The target is the energy transducer TonB from Pseudoalteromonas xiamenensis.

Target sequence: MKTTLLIAPILLTMTACNTINSKKVALDYIDLSKQEQQNQLEQYWTLKKNIPPVYPVSAAANGKSGCVDVVFGINPEGKMEGYSIRSSYPKGVFDDAAVIAVSKWRWDPTQDNVAKKPVLTSVRLDFMLLKDANDAQFLANCPMAHS

Starting nanobody, numbered sequentially rather than by an antibody scheme: EVQLVESGGGLVQPGGSLRLSCAASGRTLSNYSMAWFRQAPGQEREFVAGINWSGRIRLYADSVRGRFTNSRDNSKNTLYLQMNSLRAEDTAVYYCAAGWGDDSWNFPSESYYDYWGQGTLVTVSS

This is the structural model for those sequences.
């Protein structure tokens, strides 16, 4: 009868300590949001699913095209963390549609990012009606080389 | 109104360490994002390190990442910058800044900040 089987209480204490410690850790984001650093994103995160933005009904009805440059974080869960609009054209017209689309994206850590290091990155989303593909004003504000 | 006063600057040899403090008065900083900027002679002021209003998210300039640690103590209304492995190019006046917290990524930008300290000089020289 050596009922040392009562060691079960020890398991509970280890679980509680682990949970408490993991919630207190501050996260150091790696800033890859500058244009020259965007090639480095693929060393950390791979886009799992590309969900395109929904074209705003009022913008389509008014024949408006544009682009939005969104800065956002990828947290350790592979989800968007925070955002900023670095630039947009026309200002304010496509911002919400762009942010909503990025908020639905999911990212997988790469083999070189086992630690799931969070990053700050950026993307440019284009909203282009076919009539504007060669429009000088659109191309001046939304250069094709960056889309 | 928030007033920010930096302290802890001084002369240090390359490879040395220094800890800067930024004491705030007027309001509690619990809803503010905080950052350190620096300006070397003849250079534009640049972002060094930021910490969001909750203290959970930290961001560093590439030149200091891995050497500097930004932290805050809301009970003392104080922001800290621990600077390790200092180099000659870290020589600058260091400024503390505070801006109303949100979940944006605007806090590397100078225009995000409403309140600035007077600066403290750090000199790294052999």
């Amino acid at each position: 009868m050596k009922t040392t089987l009562l060691i079960a209480p020890i398991l509970l204490t280890m679980t509680a300590c682990n949970t408490i410690n993991s919630k207190k850790v501050a996260l150091d984001y790696i800033d890859l949001s500058k244009q020259e650093q965007q090639n480095q994103l693929e060393q950390y995160w791979t886009l799992k699913k590309n969900i395109p933005p929904v074209y705003p009904v009022s913008a389509a009805a008014n024949g408006k095209s544009g682009c939005v440059d969104v800065v956002f974080g990828i947290n350790p869960e592979g989800k968007m963390e925070g955002y900023s609009i670095r630039s947009s054209y026309p200002k304010g017209v496509f911002d919400d549609a762009a942010v909503i689309a990025v908020s639905k994206w999911r990212w997988d850590p790469t083999q070189d990012n086992v630690a799931k290091k969070p990053v700050l990155t950026s993307v440019r989303l284009d909203f282009m009606l076919l009539k504007d593909a060669n429009d000088a004003q659109f191309l001046a504000n939304c250069p094709m080389a960056h889309s | 109104e928030v007033q920010l006063v930096e302290s802890g600057g001084g002369l240090v040899q390359p490879g040395g360490s220094l800890r800067l403090s930024c004491a705030a008065s007027g309001r509690t900083l619990s809803n503010y994002s905080m950052a350190w900027f620096r300006q070397a002679p003849g250079q534009e002021r640049e972002f060094v390190a930021g910490i969001n209003w909750s203290g959970r998210i930290r961001l560093y300039a590439d030149s200091v990442r891995g050497r500097f640690t930004n932290s805050r103590d809301n009970s003392k209304n104080t922001l800290y910058l621990q600077m390790n492995s200092l180099r000659a190019e870290d020589t600058a006046v260091y400024y503390c800044a505070a801006g109303w917290g949100d979940d944006s990524w605007n806090f590397p930008s100078e225009s995000y900040y409403d309140y600035w300290g007077q600066g403290t000089l750090v000199t790294v020289s052999s």

Every structure, gain and loss described here is computed, not measured.

## Round 1: positions 58, 103, 104 and 106

Against the starting design, our first baseline, R58K/D103S/S104N/N106F is predicted to leave the nanobody a far poorer binder. In the baseline, CDR2 residue R58 pairs its backbone with target L27 and Y29 and forms a salt bridge with D28. In CDR3, N106 hydrogen-bonds to target S84, while binder D103 and S104 only graze the surface. Lysine keeps the charge with less reach, and phenylalanine cannot replace asparagine's hydrogen bond. The variant has no reliable placement, so the cause stays open.

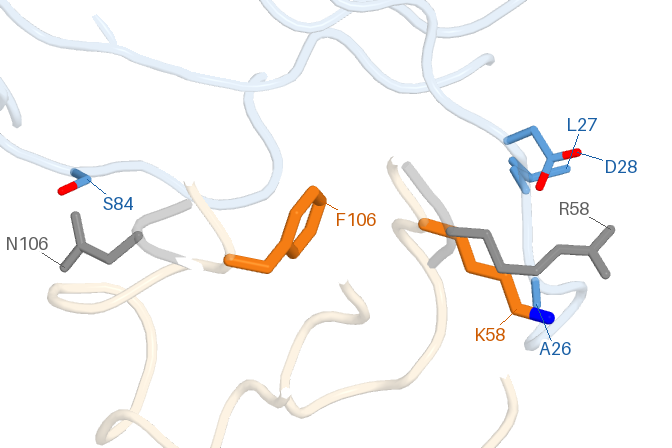
R58K/N106F, with old side chains in gray, new ones in orange, and target A26, L27, D28 and S84 in blue. Only one of the repeated predictions is pictured each time, with dashes for its possible hydrogen bonds; only those that persist from model to model count as bonds in the text.

## Round 2: positions 56, 99 and 105

Carrying R56T/G99S/W105Y, the binder is severely impaired in predicted binding. Binder R56 makes a backbone hydrogen bond with target L27, while binder G99 has no lasting contact. The binder's W105 lies against target Y29, F72, G73, G82, Y83 and L120 and hydrogen-bonds to the E81 backbone. A smaller ring may cover that patch poorly in this setting, but no substitution is isolated.

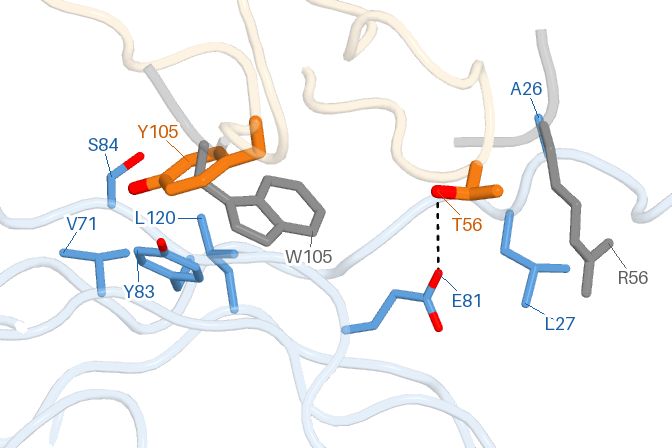
W105Y/R56T with target A26, L27, V71, E81, Y83, S84 and L120.

## Round 3: position 103

Carrying D103L, the binder forms a modeled interaction far weaker than the baseline's. Its D103 only brushes target G82 and Y83, so lost contacts do not explain the drop. The aspartate may help shape CDR3 in this design.

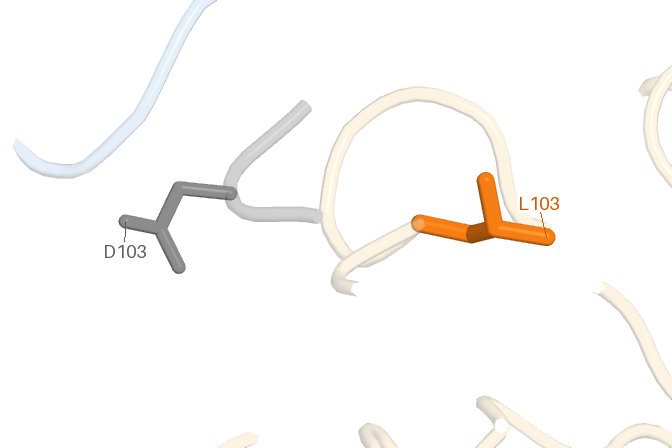
D103L laid onto the baseline pose, with no target residue close enough to draw.

## Round 4: positions 57, 102 and 105

When I57F/D102P/W105L is modeled, the complex is strongly destabilized. Binder I57 rests on target Y29, and binder D102 has no persistent contact. Leucine lacks the broad face and ring NH of W105, phenylalanine could crowd position 57, and proline restricts the loop. Any of these could contribute, and the starting design remains the baseline.

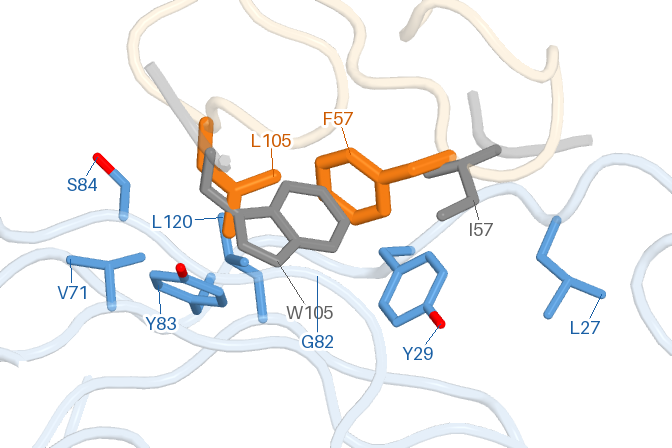
W105L/I57F with target L27, Y29, V71, G82, Y83, S84 and L120.

## Round 5: positions 56 and 108

Predicted affinity following R56M/P108R turns out higher. Binder M56 keeps the backbone bond to target L27 and lays its flexible, nonpolar side chain against K24 and V25. Where proline had no steady contact, binder R108 forms a salt bridge with target D31, hydrogen-bonds to S33 and touches L120. Both substitutions add contacts, so neither takes sole credit, and both enter the baseline.

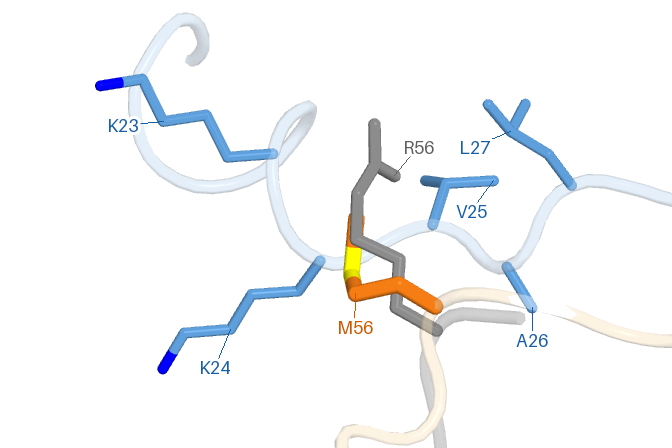
R56M beside target K23, K24, V25, A26 and L27.

## Round 6: positions 57, 103, 106 and 108

I57W/D103L/N106Y/R108H is expected to impair binding greatly. Histidine is shorter than arginine and mostly neutral, so it probably gives up the salt bridge to target D31. Large rings at binder positions 57 and 106 may also be hard to accommodate, though there is no dependable structure to check.

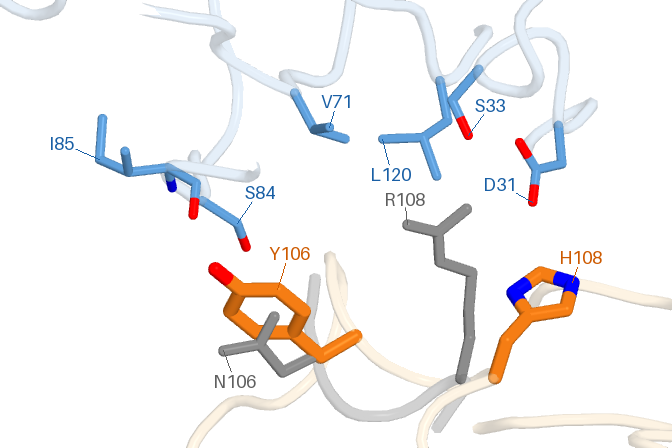
N106Y/R108H laid onto the baseline pose, with target D31, S33, V71, S84, I85 and L120.

## Round 7: positions 56, 57, 103 and 105

Against the baseline, M56S/I57D/D103S/W105L is predicted to make a much poorer binder. Binder M56, I57 and W105 all supply nonpolar surface, and each replacement offers less. Aspartate at 57 would also put a charge against the ring of target Y29. Lost packing is a plausible shared cause.

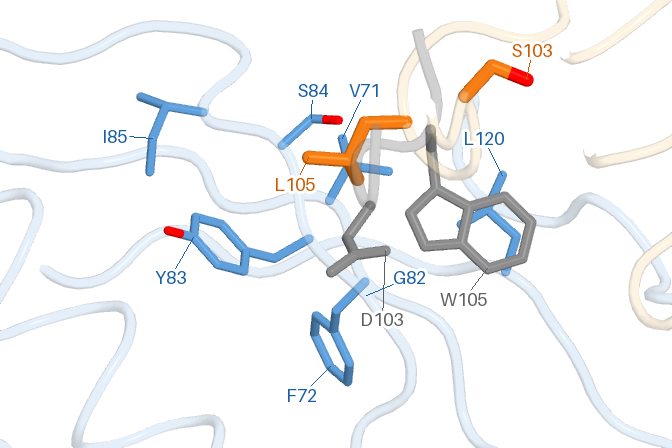
W105L/D103S laid onto the baseline pose, with target V71, F72, G82 to I85 and L120.

## Round 8: positions 59, 103 and 108

With L59F/D103W/R108Y, the binder's computed binding is impaired, and its pose shifts. Binder L59 sits against target Y29 and D31, whereas F59 only skims Y29 and L120. Binder Y108 hydrogen-bonds to target D31 and touches K34 but cannot form a salt bridge. Binder W103 gains target V71 and L120 and a backbone bond to S84. Elsewhere, binder W105 trades target Y29 and G73 for R86, and binder D62 releases target Q37. The losses apparently outweigh the gains, and the baseline stands.

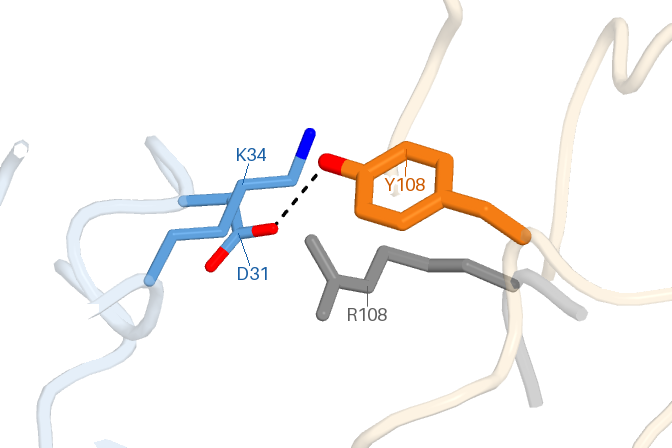
R108Y with target D31 and K34, the old binder laid onto the new pose.

## Round 9: positions 58, 104 and 108

Carrying R58W/S104L/R108M, the binder forms a far weaker predicted interaction. Its R58 and R108 pair with target D28 and D31, respectively. Neutral replacements would leave both aspartates without those charged partners, a likely cost that cannot be separated from S104L.

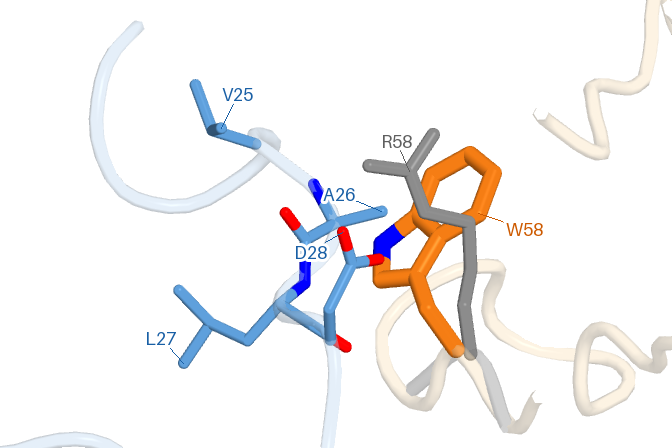
R58W laid onto the baseline pose, with target V25, A26, L27 and D28.

## Round 10: positions 56, 58 and 108

When M56I/R58Y/R108F is modeled, the complex is greatly destabilized. The same binder arginines are removed, and aromatic rings cannot replace their attraction to the target's aspartates. Branched isoleucine may also fit target K24 and V25 less easily than methionine does.

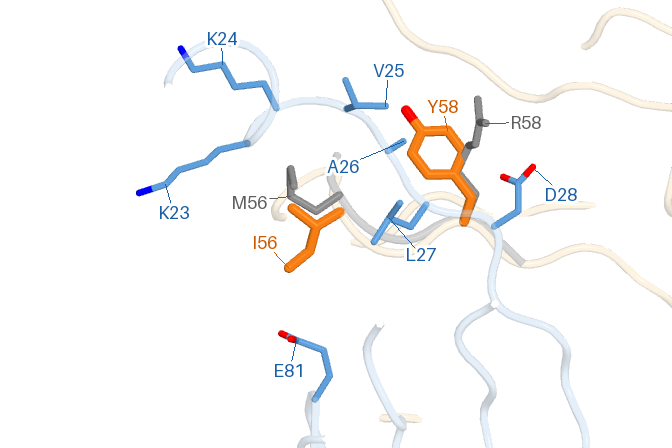
R58Y/M56I laid onto the baseline pose, with target K23 to D28 and E81.

## Round 11: position 59

Computed affinity following L59P turns out far lower. Binder L59 contacts target Y29 and D31, right beside the backbone pairing made by binder R58. Proline lacks a backbone NH and fits strands poorly, so it probably distorts this segment as well as removing leucine's packing.

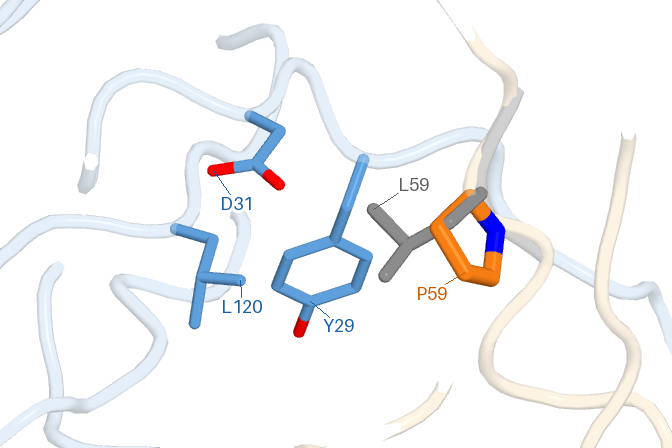
L59P laid onto the baseline pose, with target Y29, D31 and L120.

## Round 12: position 103

D103L is expected to improve binding, and it joins the baseline. Where aspartate hardly met the target, binder L103 nestles against target Y83 and L120, and its backbone bonds to S84. The pose shifts: binder M56 and I57 reach target E81, binder D62 loses target Q37, and binder W105 leaves target Y29 and G73 while leaning on S84.

The same substitution fares very poorly in round 3, and the only difference is R56M/P108R. Their added contacts may support a pose in which leucine can bury its nonpolar surface.

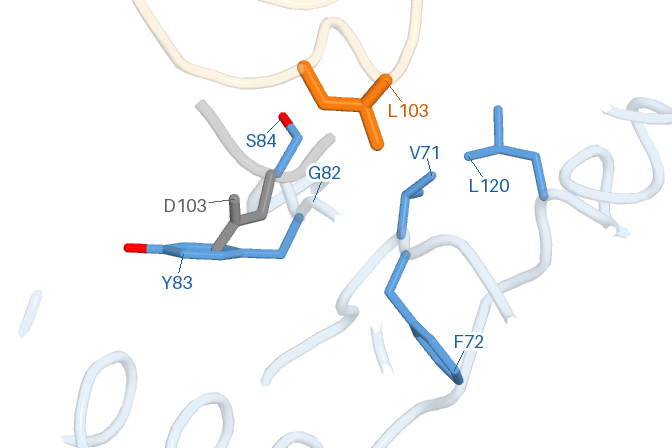
D103L with target V71, F72, G82, Y83, S84 and L120, the old binder laid onto the new pose.

## Round 13: positions 58, 102 and 107

Against the baseline, R58T/D102I/F107V is predicted to leave a far poorer binder. In the current pose, binder D102 hydrogen-bonds to the backbone of target Y83, and binder F107 covers target D31 and L120. Isoleucine offers no polar group, valine has less reach than phenylalanine, and threonine cannot form a salt bridge with target D28. Their separate costs are unknown.

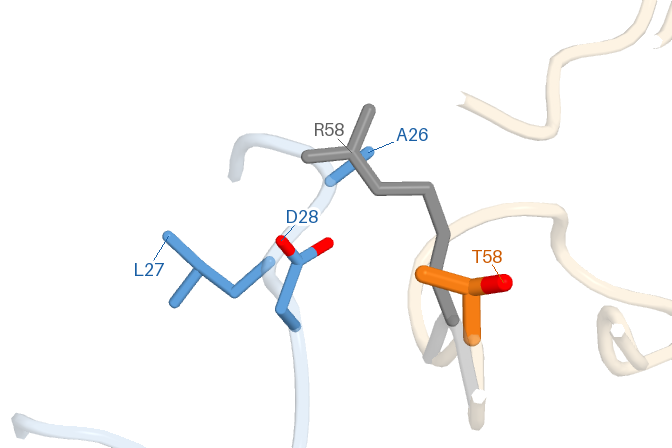
R58T laid onto the baseline pose, with target A26, L27 and D28.

## Round 14: positions 28, 57, 105 and 106

Carrying T28S/I57V/W105Y/N106D, the binder is improved in predicted binding and becomes the baseline. Binder V57 retains target Y29 and E81. Binder Y105 meets target V71, S84 and R86, as tryptophan does in this pose, but loses the backbone bond to S84. Binder positions 28 and 106 have no steady contact before or after, so the contacts do not explain the gain. W105Y also appears in round 2, with a different starting pose and different companions.

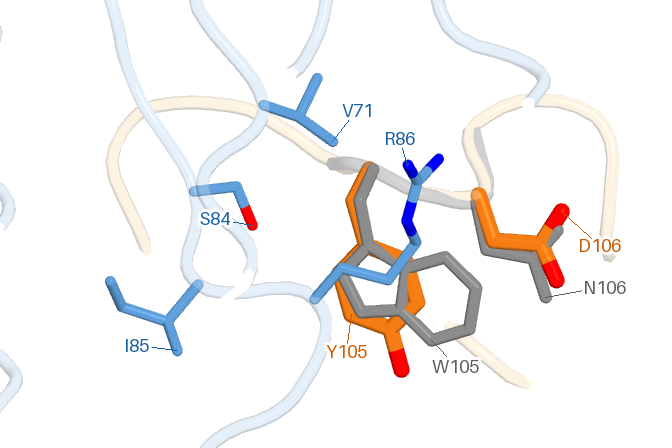
W105Y/N106D with target V71, S84, I85 and R86.

## Round 15: positions 54, 57 and 59

With S54D/V57I/L59V, the binder forms a stronger modeled interaction, and all three substitutions carry forward. The restored I57 adds target L120, while binder V59 keeps target Y29 and L120 and adds D31. Both side chains are beta-branched, which may suit this strand. Binder position 54 gives up a glancing contact with target E81. Elsewhere, binder L103 gains target G82 and binder R108 gains target K34, while binder M56 and D102 lose contacts with target E81 to Y83.

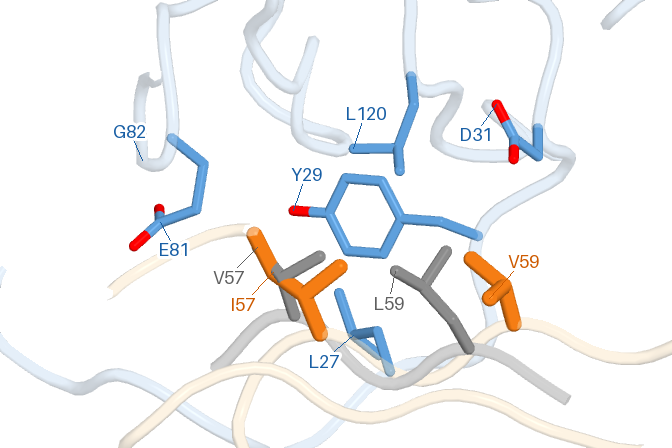
V57I/L59V with target L27, Y29, D31, E81, G82 and L120.

## Round 16: position 58

When R58S is modeled, the complex is severely destabilized, so the baseline stays. Serine could in principle keep the backbone bonds to target L27 and Y29, but it cannot form the salt bridge to D28 and offers little surface to A26. This lone substitution points to the arginine side chain itself, consistent with the losses whenever position 58 changes.

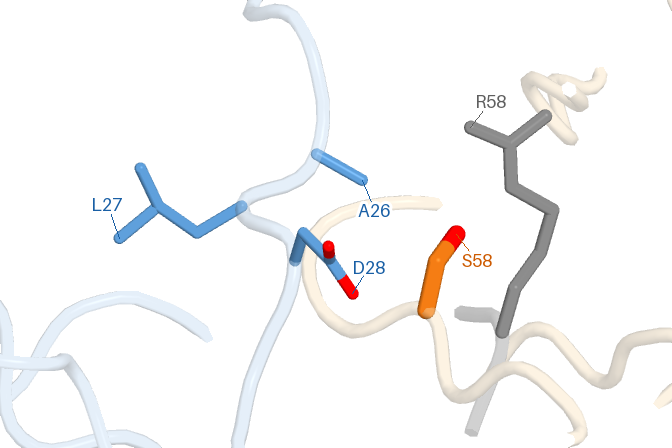
R58S with target A26, L27 and D28.

## What the target asks of a binder

The best design comes from round 15 and is predicted to bind far better than the start. It carries T28S/S54D/R56M/L59V/D103L/W105Y/N106D/P108R.

Final sequence: EVQLVESGGGLVQPGGSLRLSCAASGRSLSNYSMAWFRQAPGQEREFVAGINWDGMIRVYADSVRGRFTNSRDNSKNTLYLQMNSLRAEDTAVYYCAAGWGDLSYDFRSESYYDYWGQGTLVTVSS

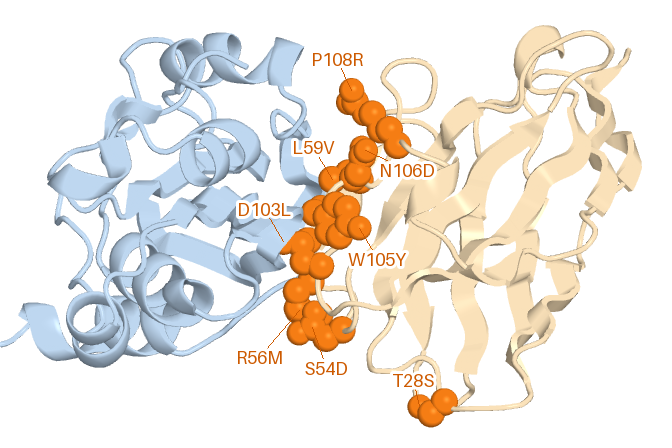
The final complex, with the target pale blue, the binder pale orange and side chains that differ from the start as orange spheres.

The predictions favor a CDR2 strand whose backbone, at positions 56 and 58, pairs with target L27 and Y29. The clearest side-chain preference is arginine at 58, facing target D28, which binder Y60 also touches. Moderately sized nonpolar residues surround it: methionine at 56 against target K24 to A26, and isoleucine at 57 and valine at 59 against target Y29 and L120.

In CDR3, they favor leucine at 103 against target G82, Y83 and L120, once R56M/P108R is present. An aromatic residue suits 105, where tyrosine ends up against target V71 and R86, and binder F107 adds packing with target L120. Arginine is favored at 108, although it is never tested alone and its target partners move from D31, S33 and L120 to K34 and Q37.

The predictions argue most directly against replacing binder R58 or putting proline at 59. With less certainty, since these come only from combined substitutions, they also disfavor large rings at 57 or 59, a negative charge at 57, leucine at 105 and uncharged residues at 108.